Designing a nanobody against a Niabella addiction module component

A lone tryptophan sits among the charged, polar and greasy side chains of a helical site on the target, an addiction module component from Niabella. Every structure and outcome described here is computed, not measured.

Target sequence: MENNRNNERIVSLQLSNDEAIVLLEWLINFNQEEHSGLFEDQSEKRALWNLEALLEKNVTEILNPDYLEILAKARERLRDDA

Starting nanobody: QVQLQESGGGLVQAGGSLRLSCAASGTLSGLRYIGWYRQAPGKEREFVATIFRYGVLLYADSVKGRFTISRDNAKNTVYLQMNSLKPEDTAVYYCAVVADNPIVPGSLDVYWGQGTQVTVSS

Here is the predicted structure of the unmutated complex.
Amino acid sequence: MENNRNNERIVSLQLSNDEAIVLLEWLINFNQEEHSGLFEDQSEKRALWNLEALLEKNVTEILNPDYLEILAKARERLRDDA
Amino acid sequence: QVQLQESGGGLVQAGGSLRLSCAASGTLSGLRYIGWYRQAPGKEREFVATIFRYGVLLYADSVKGRFTISRDNAKNTVYLQMNSLKPEDTAVYYCAVVADNPIVPGSLDVYWGQGTQVTVSS
């Protein structure tokens, strides 16, 4: 009898390029600070750190010399109207 | 406030290896990434490899499997181990650090080293 341990489930999500850029910038700043009382369990912090890492691997705009301009335009496109 | 000191360049035969070092002095608060770039004569500077502050590694396709970026447990030093070197790897290699500006919110500081020549003879 053979046990199979390869039943890990992967959840795939799609973000627009603008969403990924803005979310990555927010996570970079958020994960650098302590947020006393915000988290119920450390696994929530781990999930956010892992999300930042995934976005870093996929959002090459962060390496662009013009990143801040790219970010500003992404924010403008996503922002709700005032 | 951050100074970068590069070393390890030189002349090597094709198939050989070199290890580049980049020592950063000063405080690296707000660090985003430390990376290596290169510029061959007549070409634009191109990305080689980077390490993000929490350890995510990225490589250019042209160097994957041959180059390894690492950060020593020793403070503020990043290495680029270059194996199986080819003549097309000949370039000036630059270390770069990108961090949040501690004085002007929303700004980034970009620090570059002076560059180190890598020459791969055929």
């Amino acid at each position: 009898m053979e046990n199979n341990r390869n039943n890990e489930r992967i959840v795939s999500l799609q973000l627009s390029n603008d969403e990924a850029i803005v979310l990555l910038e927010w996570l970079i700043n958020f994960n650098q600070e302590e947020h006393s009382g915000l988290f119920e369990d450390q696994s929530e912090k781990r999930a956010l750190w892992n999300l930042e890492a995934l976005l870093e691997k996929n959002v090459t705009e962060i390496l662009n010399p013009d990143y801040l301009e790219i970010l500003a335009k992404a924010r403008e496109r996503l922002r709700d109207d005032a | 406030q951050v100074q970068l000191q590069e070393s390890g360049g030189g002349l090597v035969q094709a198939g050989g290896s070199l290890r580049l070092s980049c020592a950063a002095s000063g405080t690296l608060s707000g660090l985003r990434y430390i990376g290596w770039y290169r510029q061959a004569p007549g070409k634009e500077r191109e990305f080689v490899a980077t390490i993000f502050r929490y350890g995510v590694l990225l490589y250019a396709d042209s160097v994957k499997g041959r180059f390894t970026i690492s950060r020593d447990n020793a403070k503020n030093t990043v290495y680029l181990q270059m194996n199986s070197l080819k003549p097309e790897d000949t370039a000036v290699y630059y270390c770069a650090v990108v961090a949040d500006n501690p004085i002007v919110p929303g700004s980034l500081d970009v620090y570059w080293g002076q560059g180190t020549q890598v020459t791969v003879s055929s």

Numbering runs sequentially along each chain, without an antibody scheme. Residues belong to the nanobody unless marked as the target's.

1. What happens with L31→I, V56→T and D100→N, when L31 in CDR1 has no steady partner, V56 in CDR2 rests against target A53 and K57, and D100 in CDR3 hydrogen-bonds to target Q32? The trio outperforms the start in silico and is kept. I31 grazes target Q32, T56 hydrogen-bonds to target E56, and N100 bonds to both target N29 and Q32. The added hydrogen bonds may explain the gain, though no substitution is isolated.

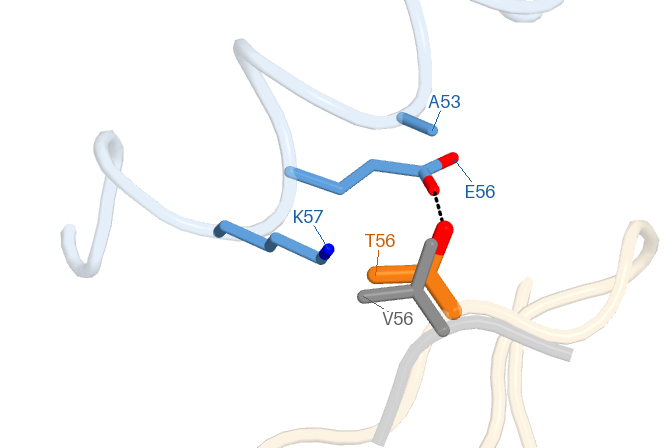
V56→T, with the old side chain gray, the new one orange, and target A53, E56 and K57 blue. In every panel, a dashed line is a polar contact in that particular model; a bond that most other predictions lack is treated as absent in the text.

2. R32 in CDR1 forms a salt bridge with target E25, L58 in CDR2 touches target K57, and N100 bonds to target N29 and Q32. How do R32→Y, L58→Y and N100→H fare? The predicted effect is strongly negative. No reliable pose emerges, perhaps because the rings cannot reproduce those polar contacts.

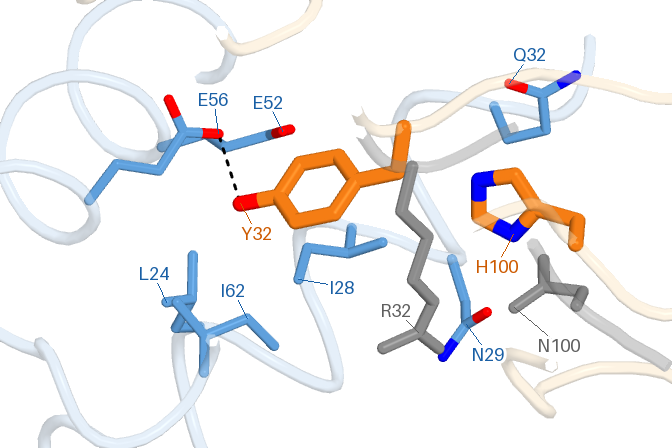
R32→Y and N100→H, with target residues including I28, N29 and Q32.

3. What does Y33→I do in CDR1, where the tyrosine lies against target L63 and hydrogen-bonds to the backbone of target I62? It is far inferior by the score, and the nanobody's placement becomes uncertain. Isoleucine lacks both ring and hydroxyl, and either could matter.

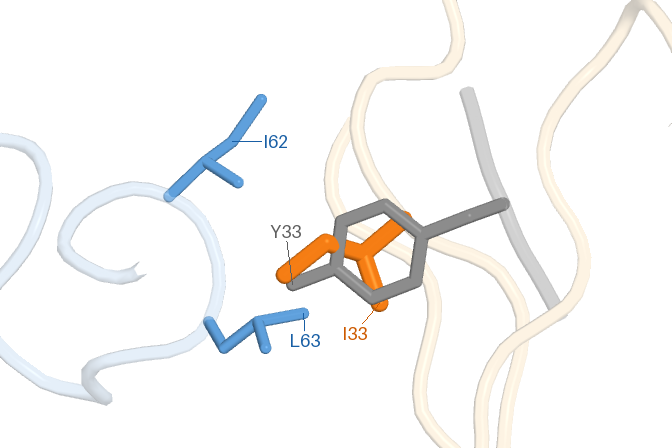
Y33→I beside target I62 and L63.

4. In CDR2, F52 touches target E56 and I62 and T56 bonds to target E56, while G106 in CDR3 brushes target L68. What follows from F52→M, T56→L and G106→A? The variant badly underperforms in silico, leaving no trustworthy contacts. Losing the ring, the hydroxyl or glycine's flexibility could each contribute.

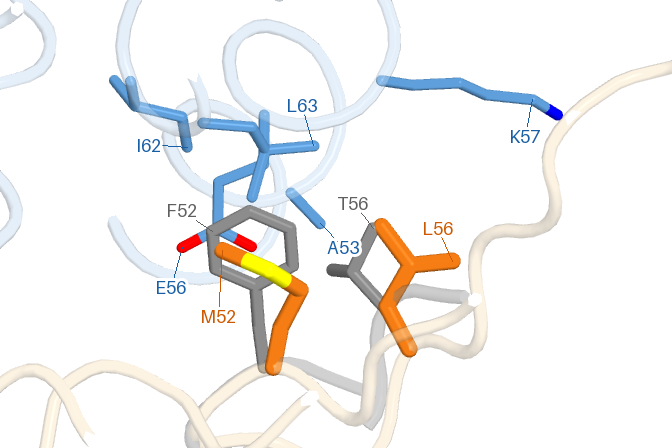
T56→L and F52→M, with target A53, E56, K57, I62 and L63.

5. How does R32→F fare alone, replacing the arginine that pairs with target E25, lies against target I28 and bonds to target N29? It is predicted to be very harmful, and no dependable pose results. Like the earlier tyrosine, phenylalanine has no positive charge, which suggests that the salt bridge matters.

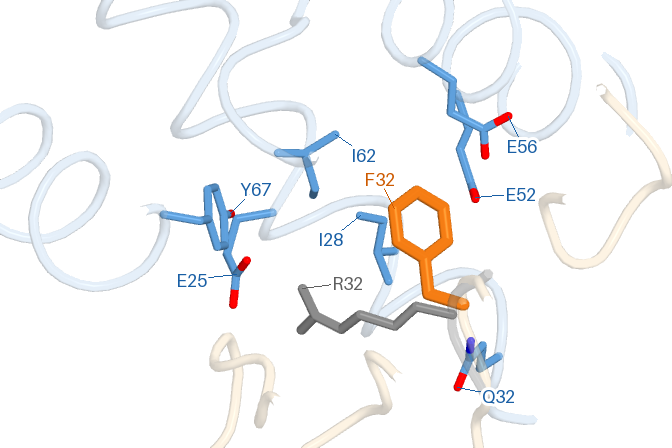
R32→F, with target residues including E25, I28 and Q32.

6. L28 in CDR1 makes no steady contact with the target, so what comes of L28→I? It is superior by the score and joins the best design so far. The isoleucine has no steady partner either, so contacts do not explain the gain.

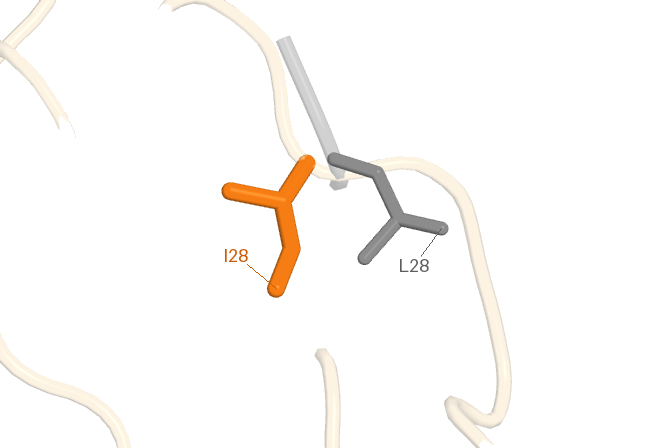
L28→I, with no target residue near enough to draw.

7. F52 lies against target E56 and I62, T56 against target E56 and K57, and S107 in CDR3 skims target L68. What do F52→I, T56→R and S107→D bring? Their predicted effect is sharply negative, and the complex cannot be modelled reliably. As in step 4, a ring and a hydrogen-bonding threonine disappear together, though the new charges could also be responsible.

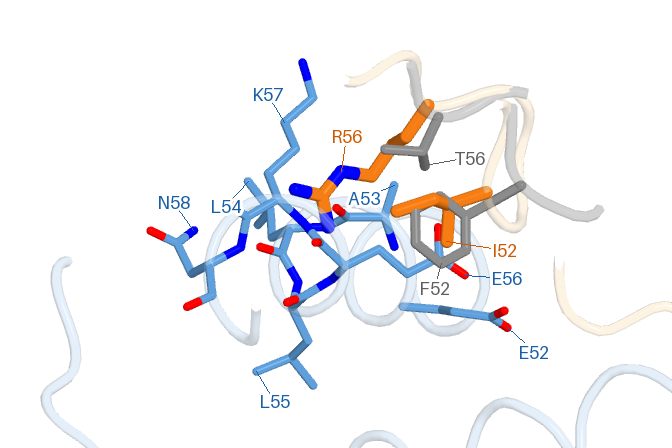
T56→R and F52→I laid onto the earlier design's pose, with target residues including A53, E56 and K57.

8. What about S107→T, at the serine that just reaches target L68? It is predicted to be harmless but no real help, so serine stays. Threonine makes the same glancing contact, and its extra methyl group apparently adds little.

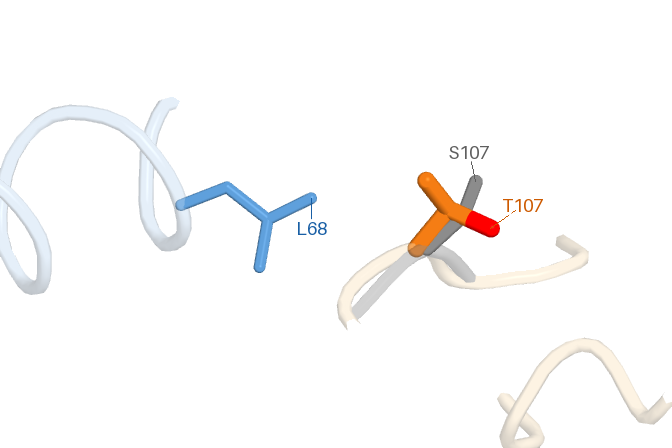
S107→T beside target L68.

9. R53 in CDR2 now leans on target Q32. What does R53→Y change? The variant is about level in silico and is not kept. Tyrosine also leans on target Q32, and neighboring Y54 picks up target W49. A ring seems able to supply much the same contact as arginine's long chain.

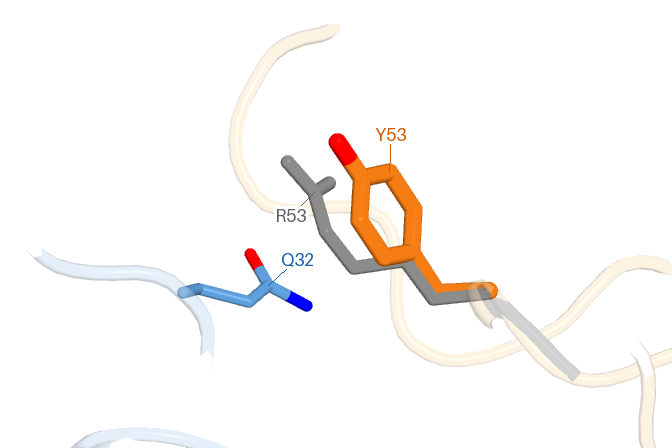
R53→Y beside target Q32.

10. Y54 in CDR2 bonds to the backbone of target N31 and touches target E52, T56 bonds to target E56, and L108 in CDR3 meets target L68. How do Y54→H, T56→Y and L108→Y perform? They are far inferior by the score, with no credible pose. Bulky rings at 56 or 108 may crowd the interface, but the histidine cannot be ruled out.

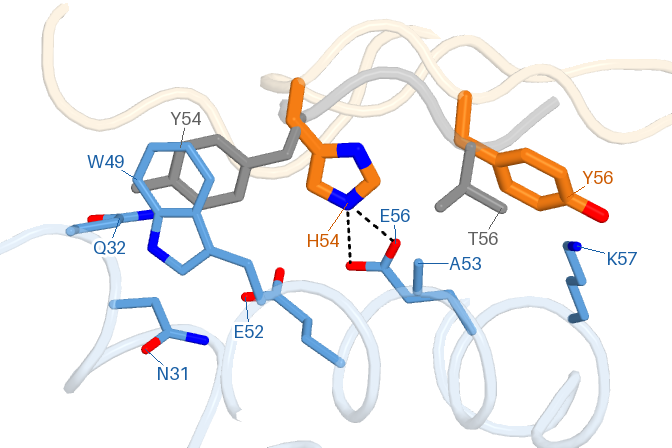
Y54→H and T56→Y, with target residues including N31, E52 and E56.

11. Does S107→R matter, putting a long, charged side chain where serine grazes target L68? The predicted effect is neutral, and serine remains. Arginine also only skims that leucine, suggesting a position at the interface's edge.

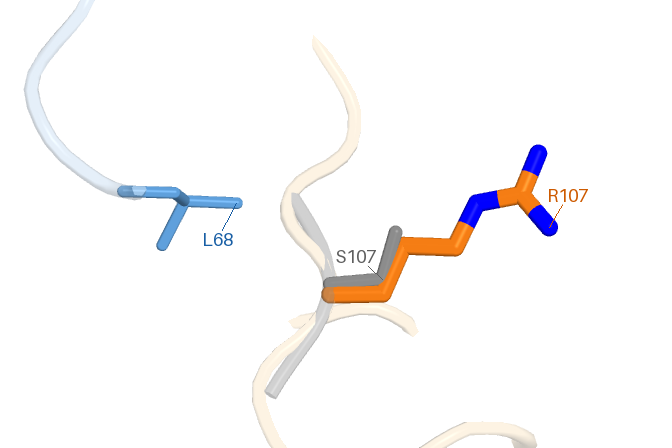
S107→R beside target L68.

12. With L28→I now in place, how does Y33→I fare, removing the ring that rests on target L63? Again it underperforms heavily in silico, without a convincing pose. This time the tyrosine has no backbone hydrogen bond to lose, which points toward the ring's shape as important.

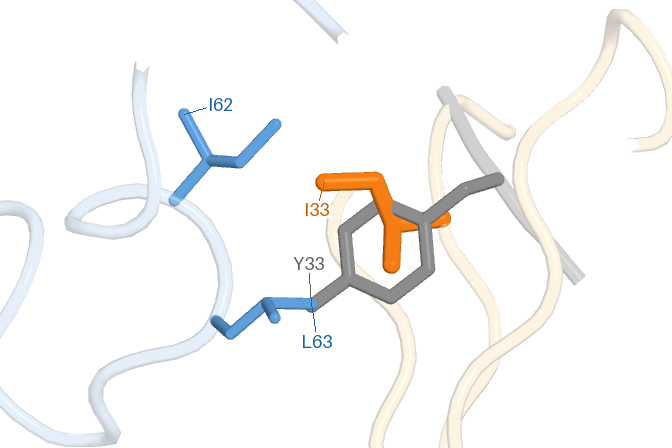
Y33→I, with target I62 and L63.

13. The backbone of I31 now bonds to target Q32, which R53 also touches, and L108 sits against target L68. What results from I31→R, R53→H and L108→M? The combination is predicted to be very harmful. With the nanobody's position uncertain, contacts cannot reveal which substitution is responsible.

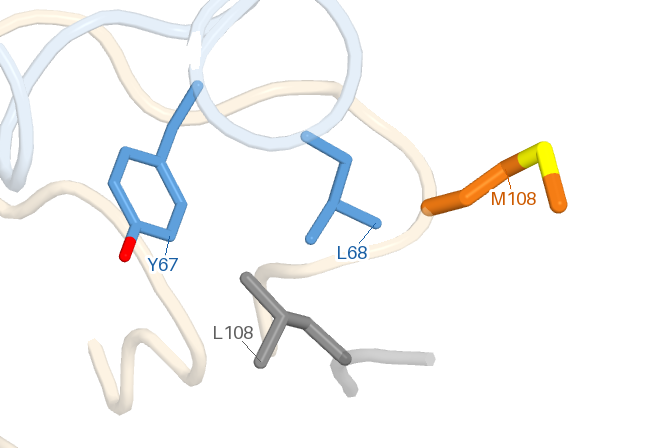
L108→M laid onto the earlier design's pose, with target Y67 and L68.

14. What does L58→I do to the leucine lying along target K57? The designs are roughly equal by the score, so leucine stays. Isoleucine keeps the contact, and N100 recovers a hydrogen bond to target Q32. Either isomer probably suits the lysine's hydrocarbon stem.

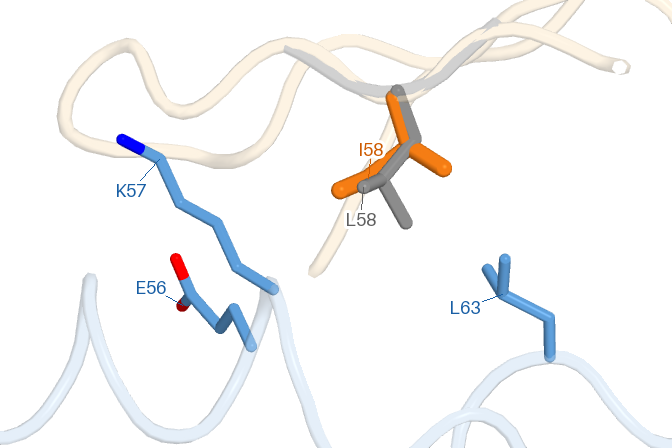
L58→I, with target E56, K57 and L63.

15. Y54 touches target N31 and E52 and bonds to that asparagine's backbone. What happens when Y54→V shrinks it? The variant outperforms the best design so far in silico and replaces it. V54 nestles against target E52 and A53, and T56 gains contact with that alanine. R53 takes over the backbone bond to target N31 and regains the salt bridge with target E52 seen in the starting design. The smaller residue plausibly lets its neighbors settle closer.

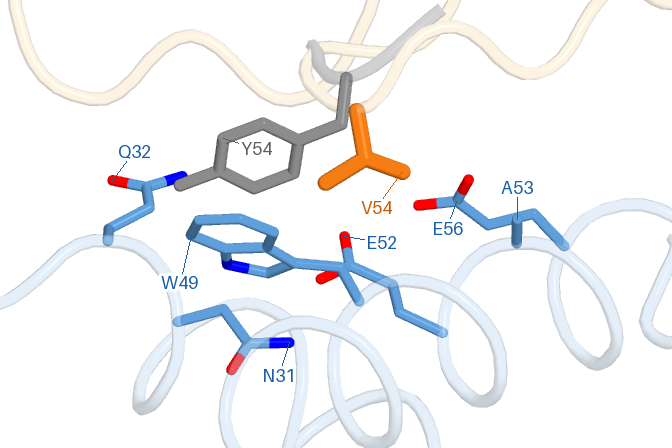
Y54→V, with target residues including N31, W49, E52 and A53.

16. V110 in CDR3 has no steady target partner, so what comes of V110→T? The predicted effect is strongly negative, and no reliable complex emerges. Contacts offer no explanation, though a hydroxyl might disturb hydrophobic packing that supports the loop.

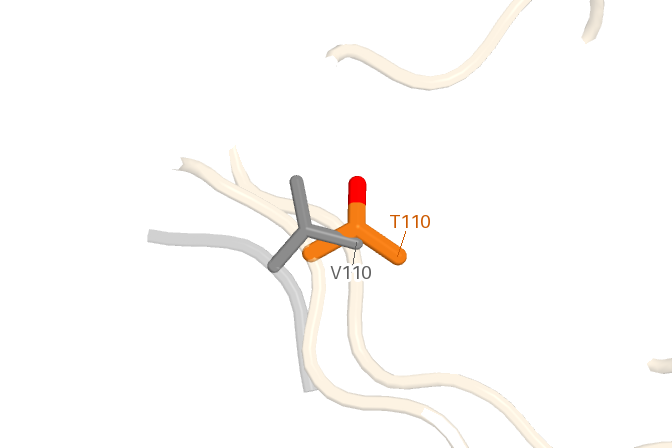
V110→T laid onto the earlier design's pose, with no target residue near enough to draw.

17. T50 in CDR2 brushes target L63, while G106 and S107 brush target L68. How do T50→V, G106→S and S107→T compare? They roughly tie with the best design so far in silico and are dropped. V50 sits more firmly on target L63, while the other contacts stay faint. The extra packing may be too modest to count, or offset by the other substitutions.

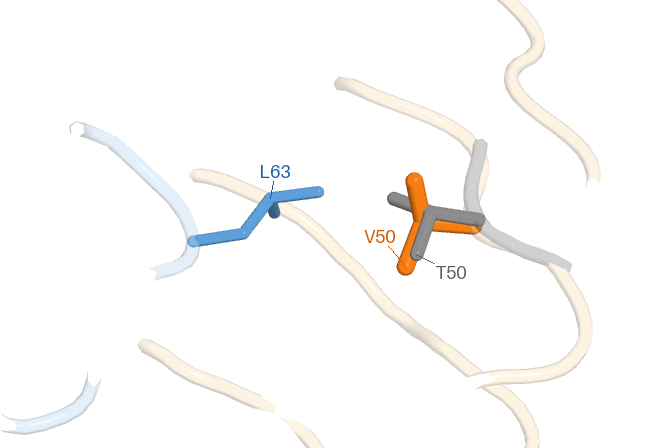
T50→V beside target L63.

18. With V54 in place, what does S107→T do alone at the fringe of target L68? Its predicted effect is again neutral, and it is not kept. The contact remains slight, consistent with a peripheral position.

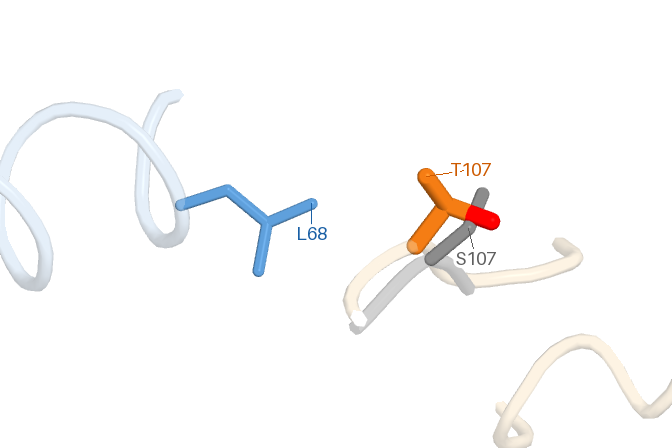
S107→T next to target L68.

The best design overall comes from step 15 and carries L28→I, L31→I, Y54→V, V56→T and D100→N. It is far superior to the start by the score, with moderate confidence in its predicted interface.

Final nanobody: QVQLQESGGGLVQAGGSLRLSCAASGTISGIRYIGWYRQAPGKEREFVATIFRVGTLLYADSVKGRFTISRDNAKNTVYLQMNSLKPEDTAVYYCAVVANNPIVPGSLDVYWGQGTQVTVSS

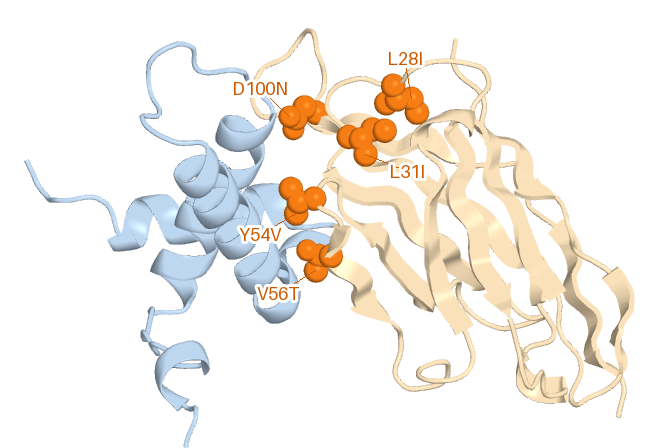
The final complex, with the target pale blue, the nanobody pale orange, and side chains that differ from the start as orange spheres.

Against this target, the predictions favor hydrophobic cover for target I62, L63 and L68, supplied by F52, Y33, framework F47 and L108. They also favor matching polar partners: R32 and R53 opposite target E25 and E52, a small hydroxyl at 56 for target E56, and an amide at 100 for target N29 and Q32. Single substitutions most directly support arginine at 32, tyrosine at 33 and compact valine at 54. Positions 52, 56, 100 and 108 change only in groups, so their preferences are less certain.

Position 107 is tolerant, and 58 accepts leucine or isoleucine. Away from steady contacts, the predictions favor isoleucine at nanobody position 28 and valine at 110. They argue against an aromatic at 32, losing the ring at 33, a hydroxyl at 110 and, more tentatively, bulky residues at 56 or a nonaromatic one at 52.